The target is a bacterial acyl carrier protein.

Target sequence: MDRNGLRRELLELLYQDTGQRYEHLEDCVTLREGLGLDSVDLVSLVMQIESRYQIRLDSKELQSVEKVGDLLDLLERKVVASPAARAA

Starting nanobody, numbered sequentially along the chain: QVQLVESGGRLVQTGGSLRLSCAASGDTLGIYILGWFRQAPGKEREFVAAIFSSDGSTYYADSVAGRFTISRDNAKNTVALQMNSLKPEDTAIYYCAAKQRGPGGRSSTYWGQGTQVTVSS

Modelled complex:
Amino acid sequence: MDRNGLRRELLELLYQDTGQRYEHLEDCVTLREGLGLDSVDLVSLVMQIESRYQIRLDSKELQSVEKVGDLLDLLERKVVASPAARAA
Amino acid sequence: QVQLVESGGRLVQTGGSLRLSCAASGDTLGIYILGWFRQAPGKEREFVAAIFSSDGSTYYADSVAGRFTISRDNAKNTVALQMNSLKPEDTAIYYCAAKQRGPGGRSSTYWGQGTQVTVSS
């Protein structure tokens, strides 16, 4: 899964979570102000990501996530470089 | 509309246990996430725990993992937070939250008024 693939899946999860279609999910857009996500939306998004990719996102890792790009960077690390890839 | 009412907050000693409850009433059809957040004086509200209604999947903040358990009573439209091994840093107002999918697929978020938990040293 490359970054553009992760971005497309993130768009679908956001639609499933909020009911809104986001036309552009640029890296510089903030999750709260730019996308209008509240605290429950952010938790829901994290839970859906963990379920979809079978990964764990620690709260320490999430503390530095403010923008779409921050989340995509984290997902690239966790999905591409997962413990399962190391064990394979 | 959904109304959320928390209960069970009180003063407890360090190392003690406490169970919070949140009752959802009103038009509860379409609620798909229930959870707990907390806010200590001078701090921003922070996530504690959440549960998906569909499959019961749970998620916890690192600060409470292993000590707190979220559960749902499927008969009573309630969610509970069992808090064990309480620490002074757990002192906060605890808020219940719910996310509901409505007509047209749009989501709405509801908050309770909060219940105070105080952990003395």

Every structure and outcome here is a computed prediction, with no measured affinity behind it.

## Tyrosine at 99

If K99Y went into the binder, would the predicted complex be more or less stable? Much less stable. In CDR3 of the starting design, the incumbent for now, Lys99 lies against the target's Val40 and Asp41 and forms a salt bridge with the latter. The tyrosine candidate cannot be placed reliably on the target. A bulky, neutral ring is probably a poor substitute for a flexible cation beside this acidic residue.

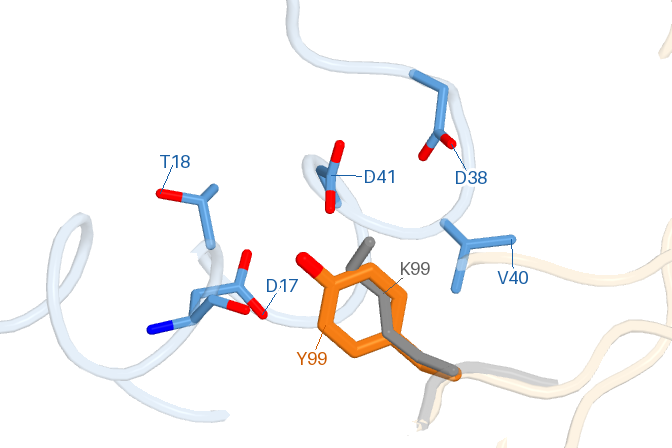
K99Y is laid onto the earlier pose near the target's Asp17, Val40 and Asp41, with the old side chain gray, the new one orange and target residues blue. In every panel, a dashed line is a polar contact in that particular model; the text counts only contacts that most of the models share.

## Alanine at 109

Is T109A expected to hurt or help binding? It hurts. The binder's Thr109, also in CDR3, hydrogen bonds to the target's Asp38 and rests against Val40. Alanine has no hydroxyl to offer the carboxylate, which is a likely reason for the decline, although the candidate's pose is too uncertain to confirm it.

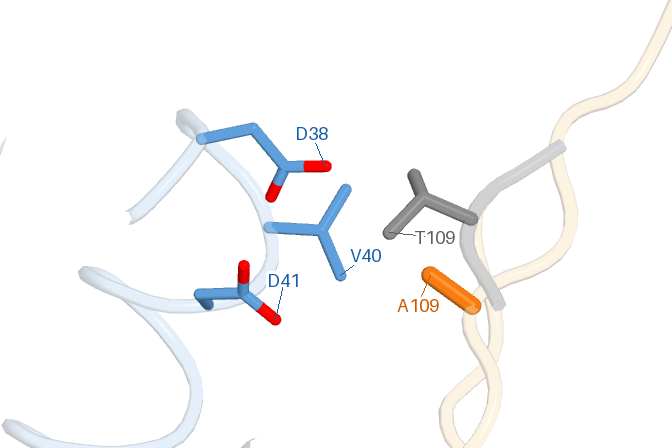
T109A is shown with the target's Asp38, Val40 and Asp41.

## Glutamate at 109

Does T109E strengthen the binder's modelled hold on the target? No, binding gets far weaker, and no dependable pose emerges. Like alanine, glutamate removes the hydroxyl that bonds to the target's Asp38. It also brings a longer, negative side chain toward Asp38 and Asp41, so repulsion may explain why it fares even worse.

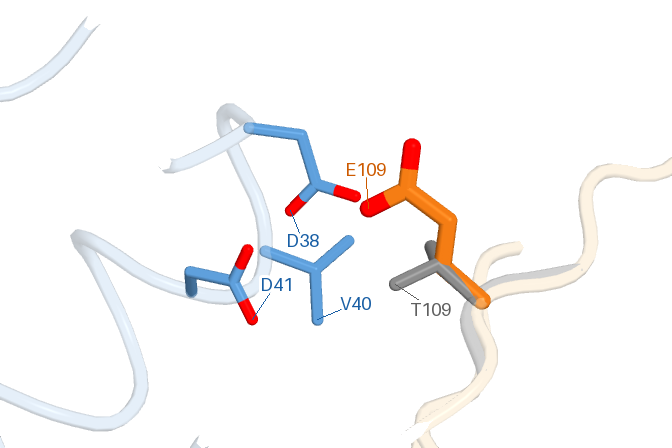
T109E is laid onto the earlier pose beside the target's Asp38, Val40 and Asp41.

## Positions 32, 59, 101 and 106

Would the Y32N+Y59V+R101S+R106Y candidate be predicted to bind less well than the incumbent? Yes, far less well. In the incumbent, Tyr32 of CDR1 and Arg101 of CDR3 hydrogen bond to the target's backbone at Asp17 and Gln16 respectively, while Arg106 only grazes Thr18. Tyr59 of CDR2 covers the target's Val46, Met47 and Glu50 and bonds to the backbone of Leu57.

Valine lacks that reach, and losing both arginines makes the binder less positive against an acidic protein. With no trustworthy pose, however, the blame cannot be apportioned.

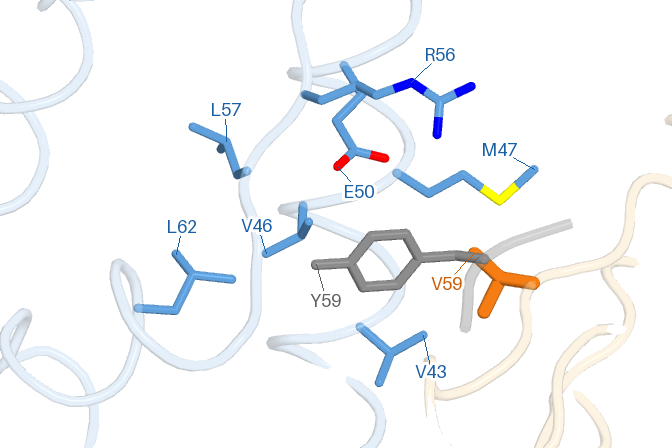
Y59V is shown with the target's Val46, Met47, Glu50 and Leu57.

## Positions 97, 105, 107 and 109

Is the A97Y+G105R+S107N+T109I candidate computed to bind more tightly than the incumbent? No, far less tightly. The binder's Ala97 just reaches the target's Val40, and Gly105 and Ser107 skim the region around Thr18. Larger residues could crowd these spots, and isoleucine at 109 cannot hydrogen bond to the target's Asp38. Any of these may contribute, and the pose is too doubtful to tell which.

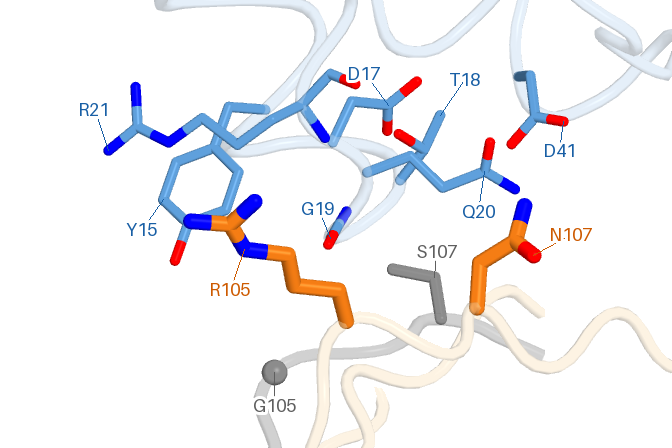
S107N and G105R are laid onto the earlier pose near the target's Asp17, Thr18, Gly19 and Gln20.

## Leucine at 57

With S57L in the binder, would the modelled complex be more or less stable? About equally stable. Ser57 of CDR2 makes only glancing contact with the target's Met47, whereas leucine leans on the target's Ser51. A hydrophobic side chain presumably gains little from meeting a small polar one, and the change is not kept.

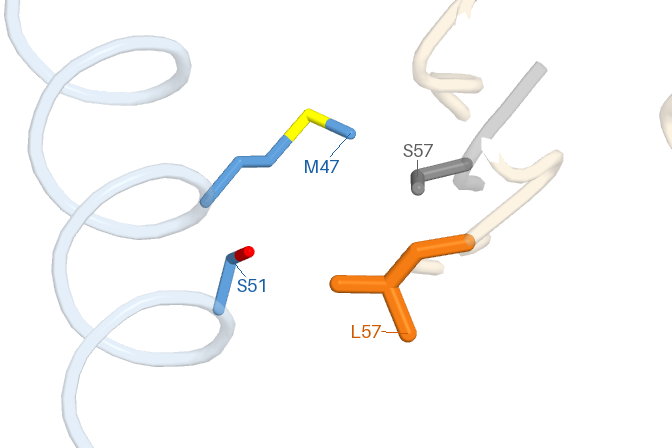
S57L is shown with the target's Met47 and Ser51.

## Positions 33, 50, 59 and 101

Does I33K+A50I+Y59K+R101E hurt or help predicted binding? It hurts, and the candidate's placement is uncertain. The incumbent's Ile33, in CDR1, sits against the target's Ser44, and its Ala50, in CDR2, brushes Val43 and Met47. The changes put lysines and a bulkier isoleucine over this largely nonpolar helix face, remove the Tyr59 ring, and reverse the charge of the arginine that bonds to the target's Gln16 backbone. Each is a plausible cost, but none is isolated.

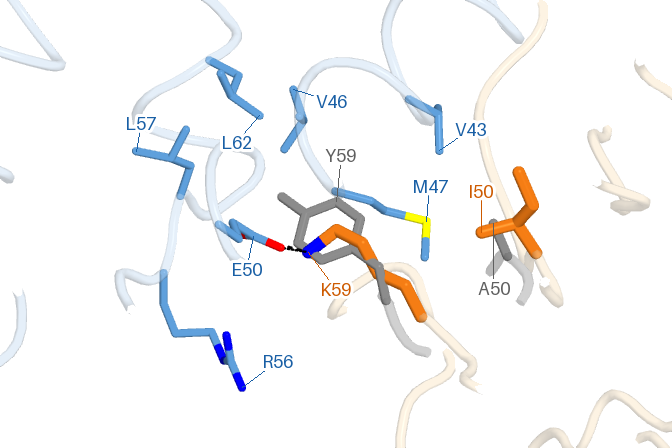
Y59K and A50I are shown with the target's Val43, Val46, Met47 and Glu50.

## Leucine at 52

Does F52L strengthen the binder's computed grip on the target? Yes, it strengthens binding. Phe52 of CDR2 touches the target's Met47 and Gln48, while leucine keeps only the Met47 contact, so added contact does not explain the gain. A smaller aliphatic side chain may simply fit against the methionine more comfortably than a rigid ring. This candidate becomes the incumbent.

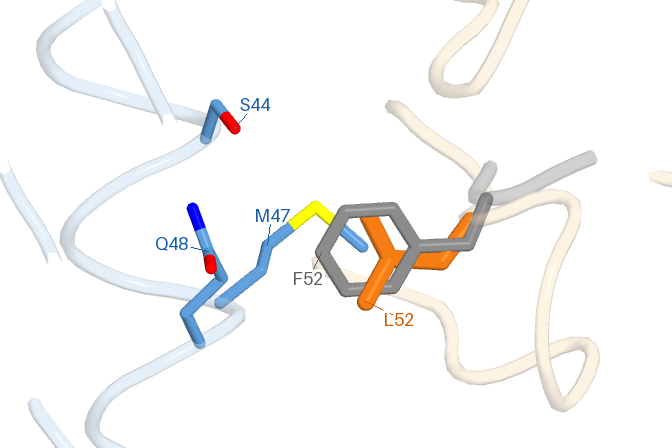
F52L is shown with the target's Ser44, Met47 and Gln48.

## Glutamine at 50

Would the A50Q candidate be expected to bind less well than the incumbent? Yes, less well. The incumbent's Ala50 nestles against the target's Met47. Glutamine instead reaches Ser44 and hydrogen bonds to it, and the whole pose shifts.

The binder's Phe47 now meets the target's Met47, and Leu52 and Tyr59 meet its Gln48. In exchange, Ile33 leaves the target's Ser44, Phe37 leaves Ser39, and Leu52 leaves Met47. The new hydrogen bond apparently does not repay the disturbed packing.

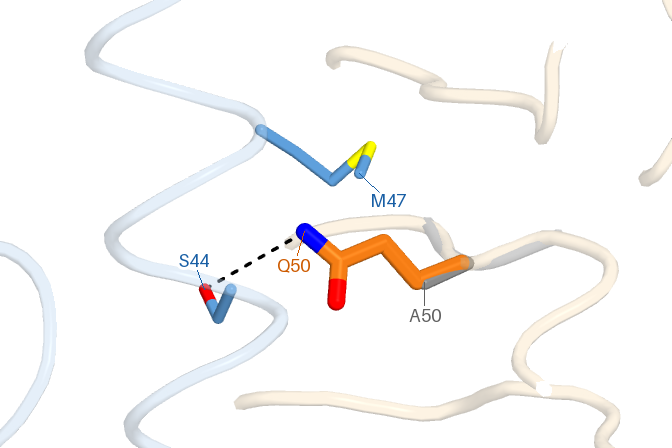
A50Q is shown with the target's Ser44 and Met47, with the old binder laid onto the new pose.

## Positions 55, 57, 101 and 109

Does the D55G+S57D+R101I+T109G candidate bind more tightly than the incumbent in the prediction? No, far less tightly. The incumbent's Asp55, in CDR2, hydrogen bonds to the target's Ser51, its Arg101 to the Gln16 backbone, and its Thr109 to Asp38. None of their replacements has a side chain able to do that, and position 57 gains a negative charge near the target's Met47. No convincing pose remains, so the individual costs are unknown.

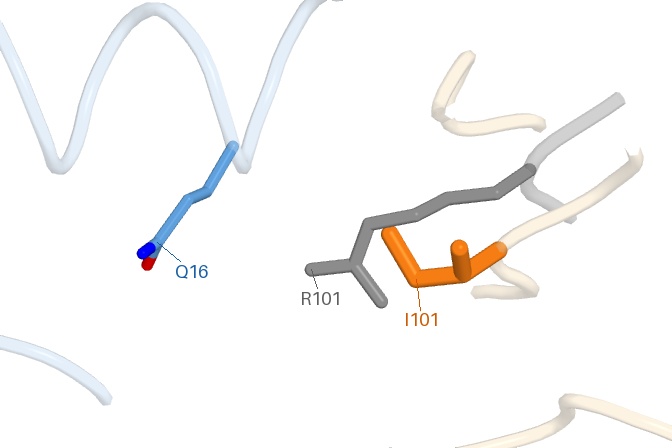
R101I is shown with the target's Gln16.

## Tyrosine at 50

If A50Y went into the binder, would the computed complex be more or less stable? Less stable. Where alanine touches the target's Met47, tyrosine spreads across Val43, Ser44 and Met47, and the framework's Phe37 and Phe47 pick up contacts with the target's Val43 and Met47 respectively.

Yet the binder's Leu52 loses Met47, and its Tyr59 loses both Val46 and the hydrogen bond to the target's Leu57 backbone. As with glutamine, a larger residue here seems to gain contacts at its neighbors' expense.

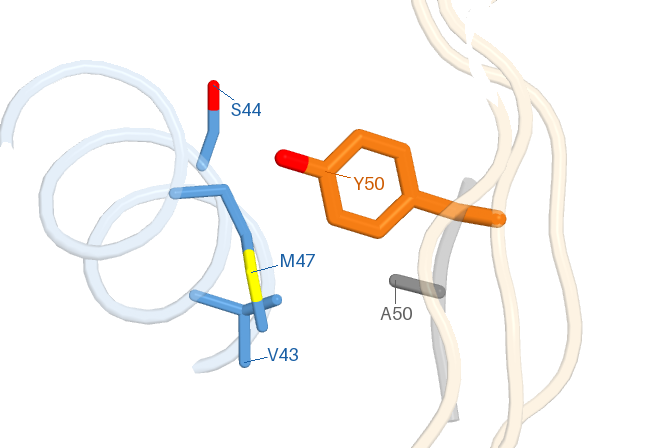
A50Y is shown with the target's Val43, Ser44 and Met47.

## Leucine at 102

Is G102L predicted to hurt or help binding? Neither. At this CDR3 position, neither glycine nor leucine makes lasting contact with the target. The added side chain appears to have nothing to grip or collide with, and the incumbent keeps its glycine.

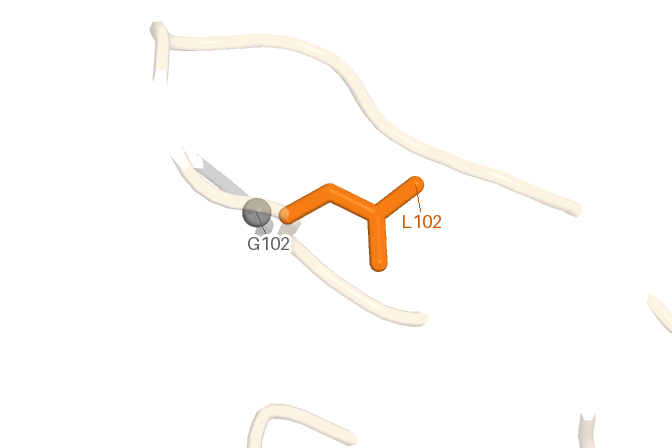
G102L is shown with no target residue close enough to be drawn.

## Asparagine at 33

Does I33N strengthen the binder's predicted hold? No, binding gets weaker. Asparagine turns the isoleucine's packing against the target's Ser44 into a hydrogen bond, and the binder's Lys99 no longer lies snugly against the target's Asp41. Although serine is polar, this one is flanked by Val40, Val43 and Met47, where nonpolar bulk may be worth more than a polar bond.

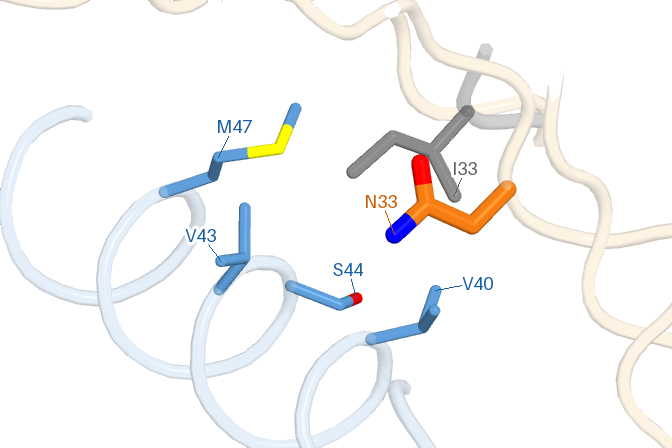
I33N is shown with the target's Val40, Val43, Ser44 and Met47.

## Positions 33, 50, 104 and 109

Would the I33Y+A50V+G104V+T109Y candidate be modelled as binding less well than the incumbent? Yes, far less well, and without a credible pose. Every change adds bulk: at Ile33 over the target's Ser44, at Ala50 against Met47, at Gly104 in passing contact with Tyr15, and at Thr109 beside Asp38 and Val40. Tyrosine at 109 retains a hydroxyl but carries it much farther out. Crowding is a reasonable guess, though no single change can be held responsible.

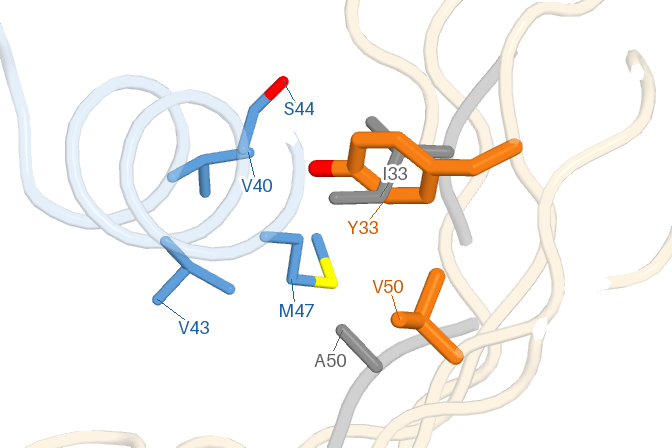
I33Y and A50V are shown with the target's Val43, Ser44 and Met47.

## Position 99 alongside Leu52

Now that the binder carries Leu52, is the K99Y candidate expected to bind more tightly than the incumbent? No, far less tightly. Lys99 still lies along the target's Val40 and forms its salt bridge with Asp41, and tyrosine again leaves the pose unresolved. The same result in both backgrounds supports the inference that this spot suits a slender, positive side chain.

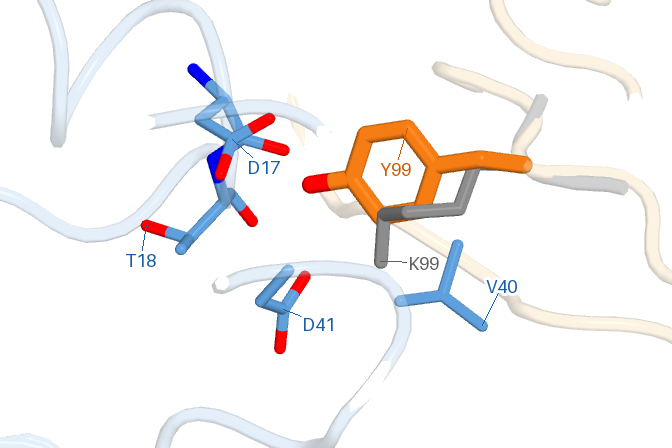
K99Y is laid onto the earlier pose near the target's Asp17, Thr18, Val40 and Asp41.

## Positions 32, 52, 55 and 109

If Y32K+L52M+D55S+T109S went into the binder, would the predicted complex be more or less stable? Much more stable. Met52 reaches both Met47 and Gln48 of the target, and Ser109 preserves threonine's hydrogen bond to Asp38 and contact with Val40. Lys32 gives up tyrosine's bond to the target's Asp17 backbone and only brushes Gln16, while Ser55 drops aspartate's bond to Ser51 and makes no lasting contact.

Elsewhere, the binder's Tyr59 settles against the target's Leu57, and the framework's Asp62 gains contact with the target's Asp58 and a backbone hydrogen bond to Ser59. The binder's Lys99 loses its close packing with Asp41.

Adding a lysine and removing an aspartate may suit the acidic target, and flexible methionine may fit the helix well, but no change can take the credit alone. All four pass into the new incumbent.

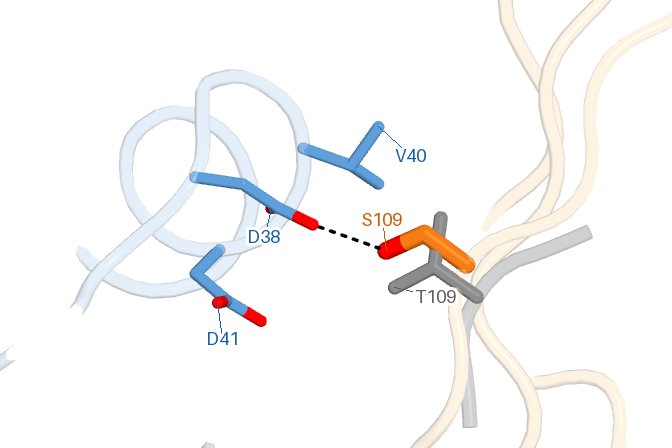
T109S is shown with the target's Asp38, Val40 and Asp41.

## Phenylalanine at 52

Does M52F hurt or help modelled binding? It hurts. Phenylalanine touches the target's Met47 and Gln48 just as methionine does, but the binder's Tyr59 slips away from the target's Leu57. The ring has now trailed both leucine and methionine, which suggests that a more pliable side chain lets CDR2 seat better. Met52 stays.

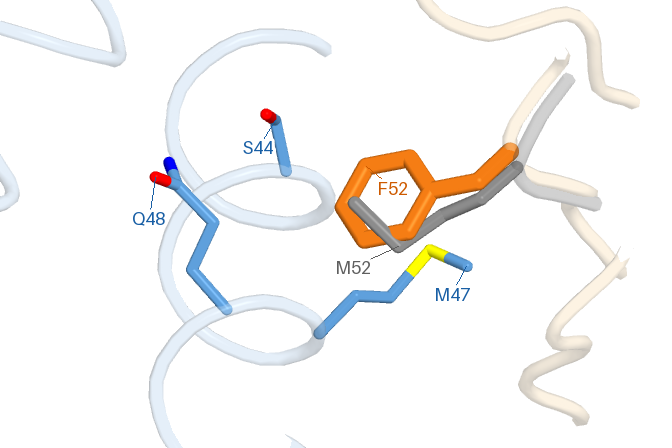
M52F is shown with the target's Ser44, Met47 and Gln48.

## Threonine at 107

Does S107T strengthen the binder's computed hold on the target? Yes, it strengthens binding. In this incumbent, Ser107 of CDR3 rests against the target's Thr18, shares a backbone-to-backbone hydrogen bond with it, and also bonds to the Asp17 backbone. Threonine keeps the Thr18 interactions but loses the Asp17 bond.

Meanwhile, the binder's Lys32 comes to rest on the target's Asp17, and its Arg106 on Gln20. The branched side chain may steady the loop in a shape that allows these contacts. The change is kept.

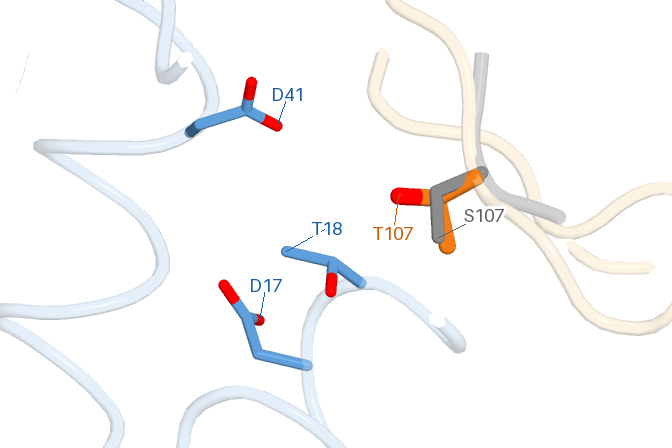
S107T is shown with the target's Asp17, Thr18 and Asp41.

## What the predictions favor

The best design carries Y32K+F52M+D55S+S107T+T109S. It is predicted to bind far better than the start, with a confidently modelled interface.

Final sequence: QVQLVESGGRLVQTGGSLRLSCAASGDTLGIKILGWFRQAPGKEREFVAAIMSSSGSTYYADSVAGRFTISRDNAKNTVALQMNSLKPEDTAIYYCAAKQRGPGGRTSSYWGQGTQVTVSS

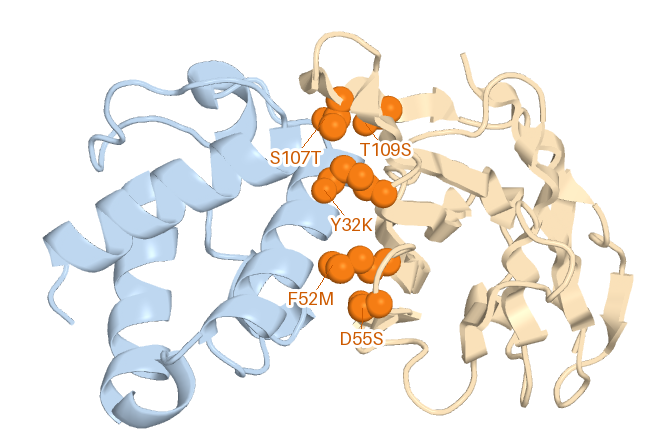
The whole final complex is shown with the target pale blue, the binder pale orange and the side chains that differ from the start as orange spheres.

Over the target's helix face from Val40 to Met47, the predictions favor nonpolar side chains of carefully matched size: isoleucine at 33, little alanine at 50, and methionine or leucine over phenylalanine at 52. The framework's Phe37, Phe47 and Trp111 cover the target's Ser39, Val40 and Val43, while the binder's Tyr59 spans Val46, Met47, Glu50 and Leu57, and its Asp62 bonds to Ser59 and Lys60. None of these last five positions is tested alone.

Around the target's aspartates, the predictions favor positive charge and small hydroxyls. In the final model, the binder's Lys99 forms salt bridges with the target's Asp17 and Asp41, and Ser109 bonds to Asp38, as threonine can. Along the target's Gln16 to Gln20 stretch, the binder's Lys32, Arg101, Arg106 and Thr107 complete the interface, with threonine preferred to serine at 107.

The changes to avoid are tyrosine at 99, loss of the small hydroxyl or addition of an acid at 109, large residues at 50, and asparagine at 33. Leucine at 57 or 102 brings no predicted benefit, and a new hydrogen bond or broader contact tends not to pay when it unsettles the packing nearby.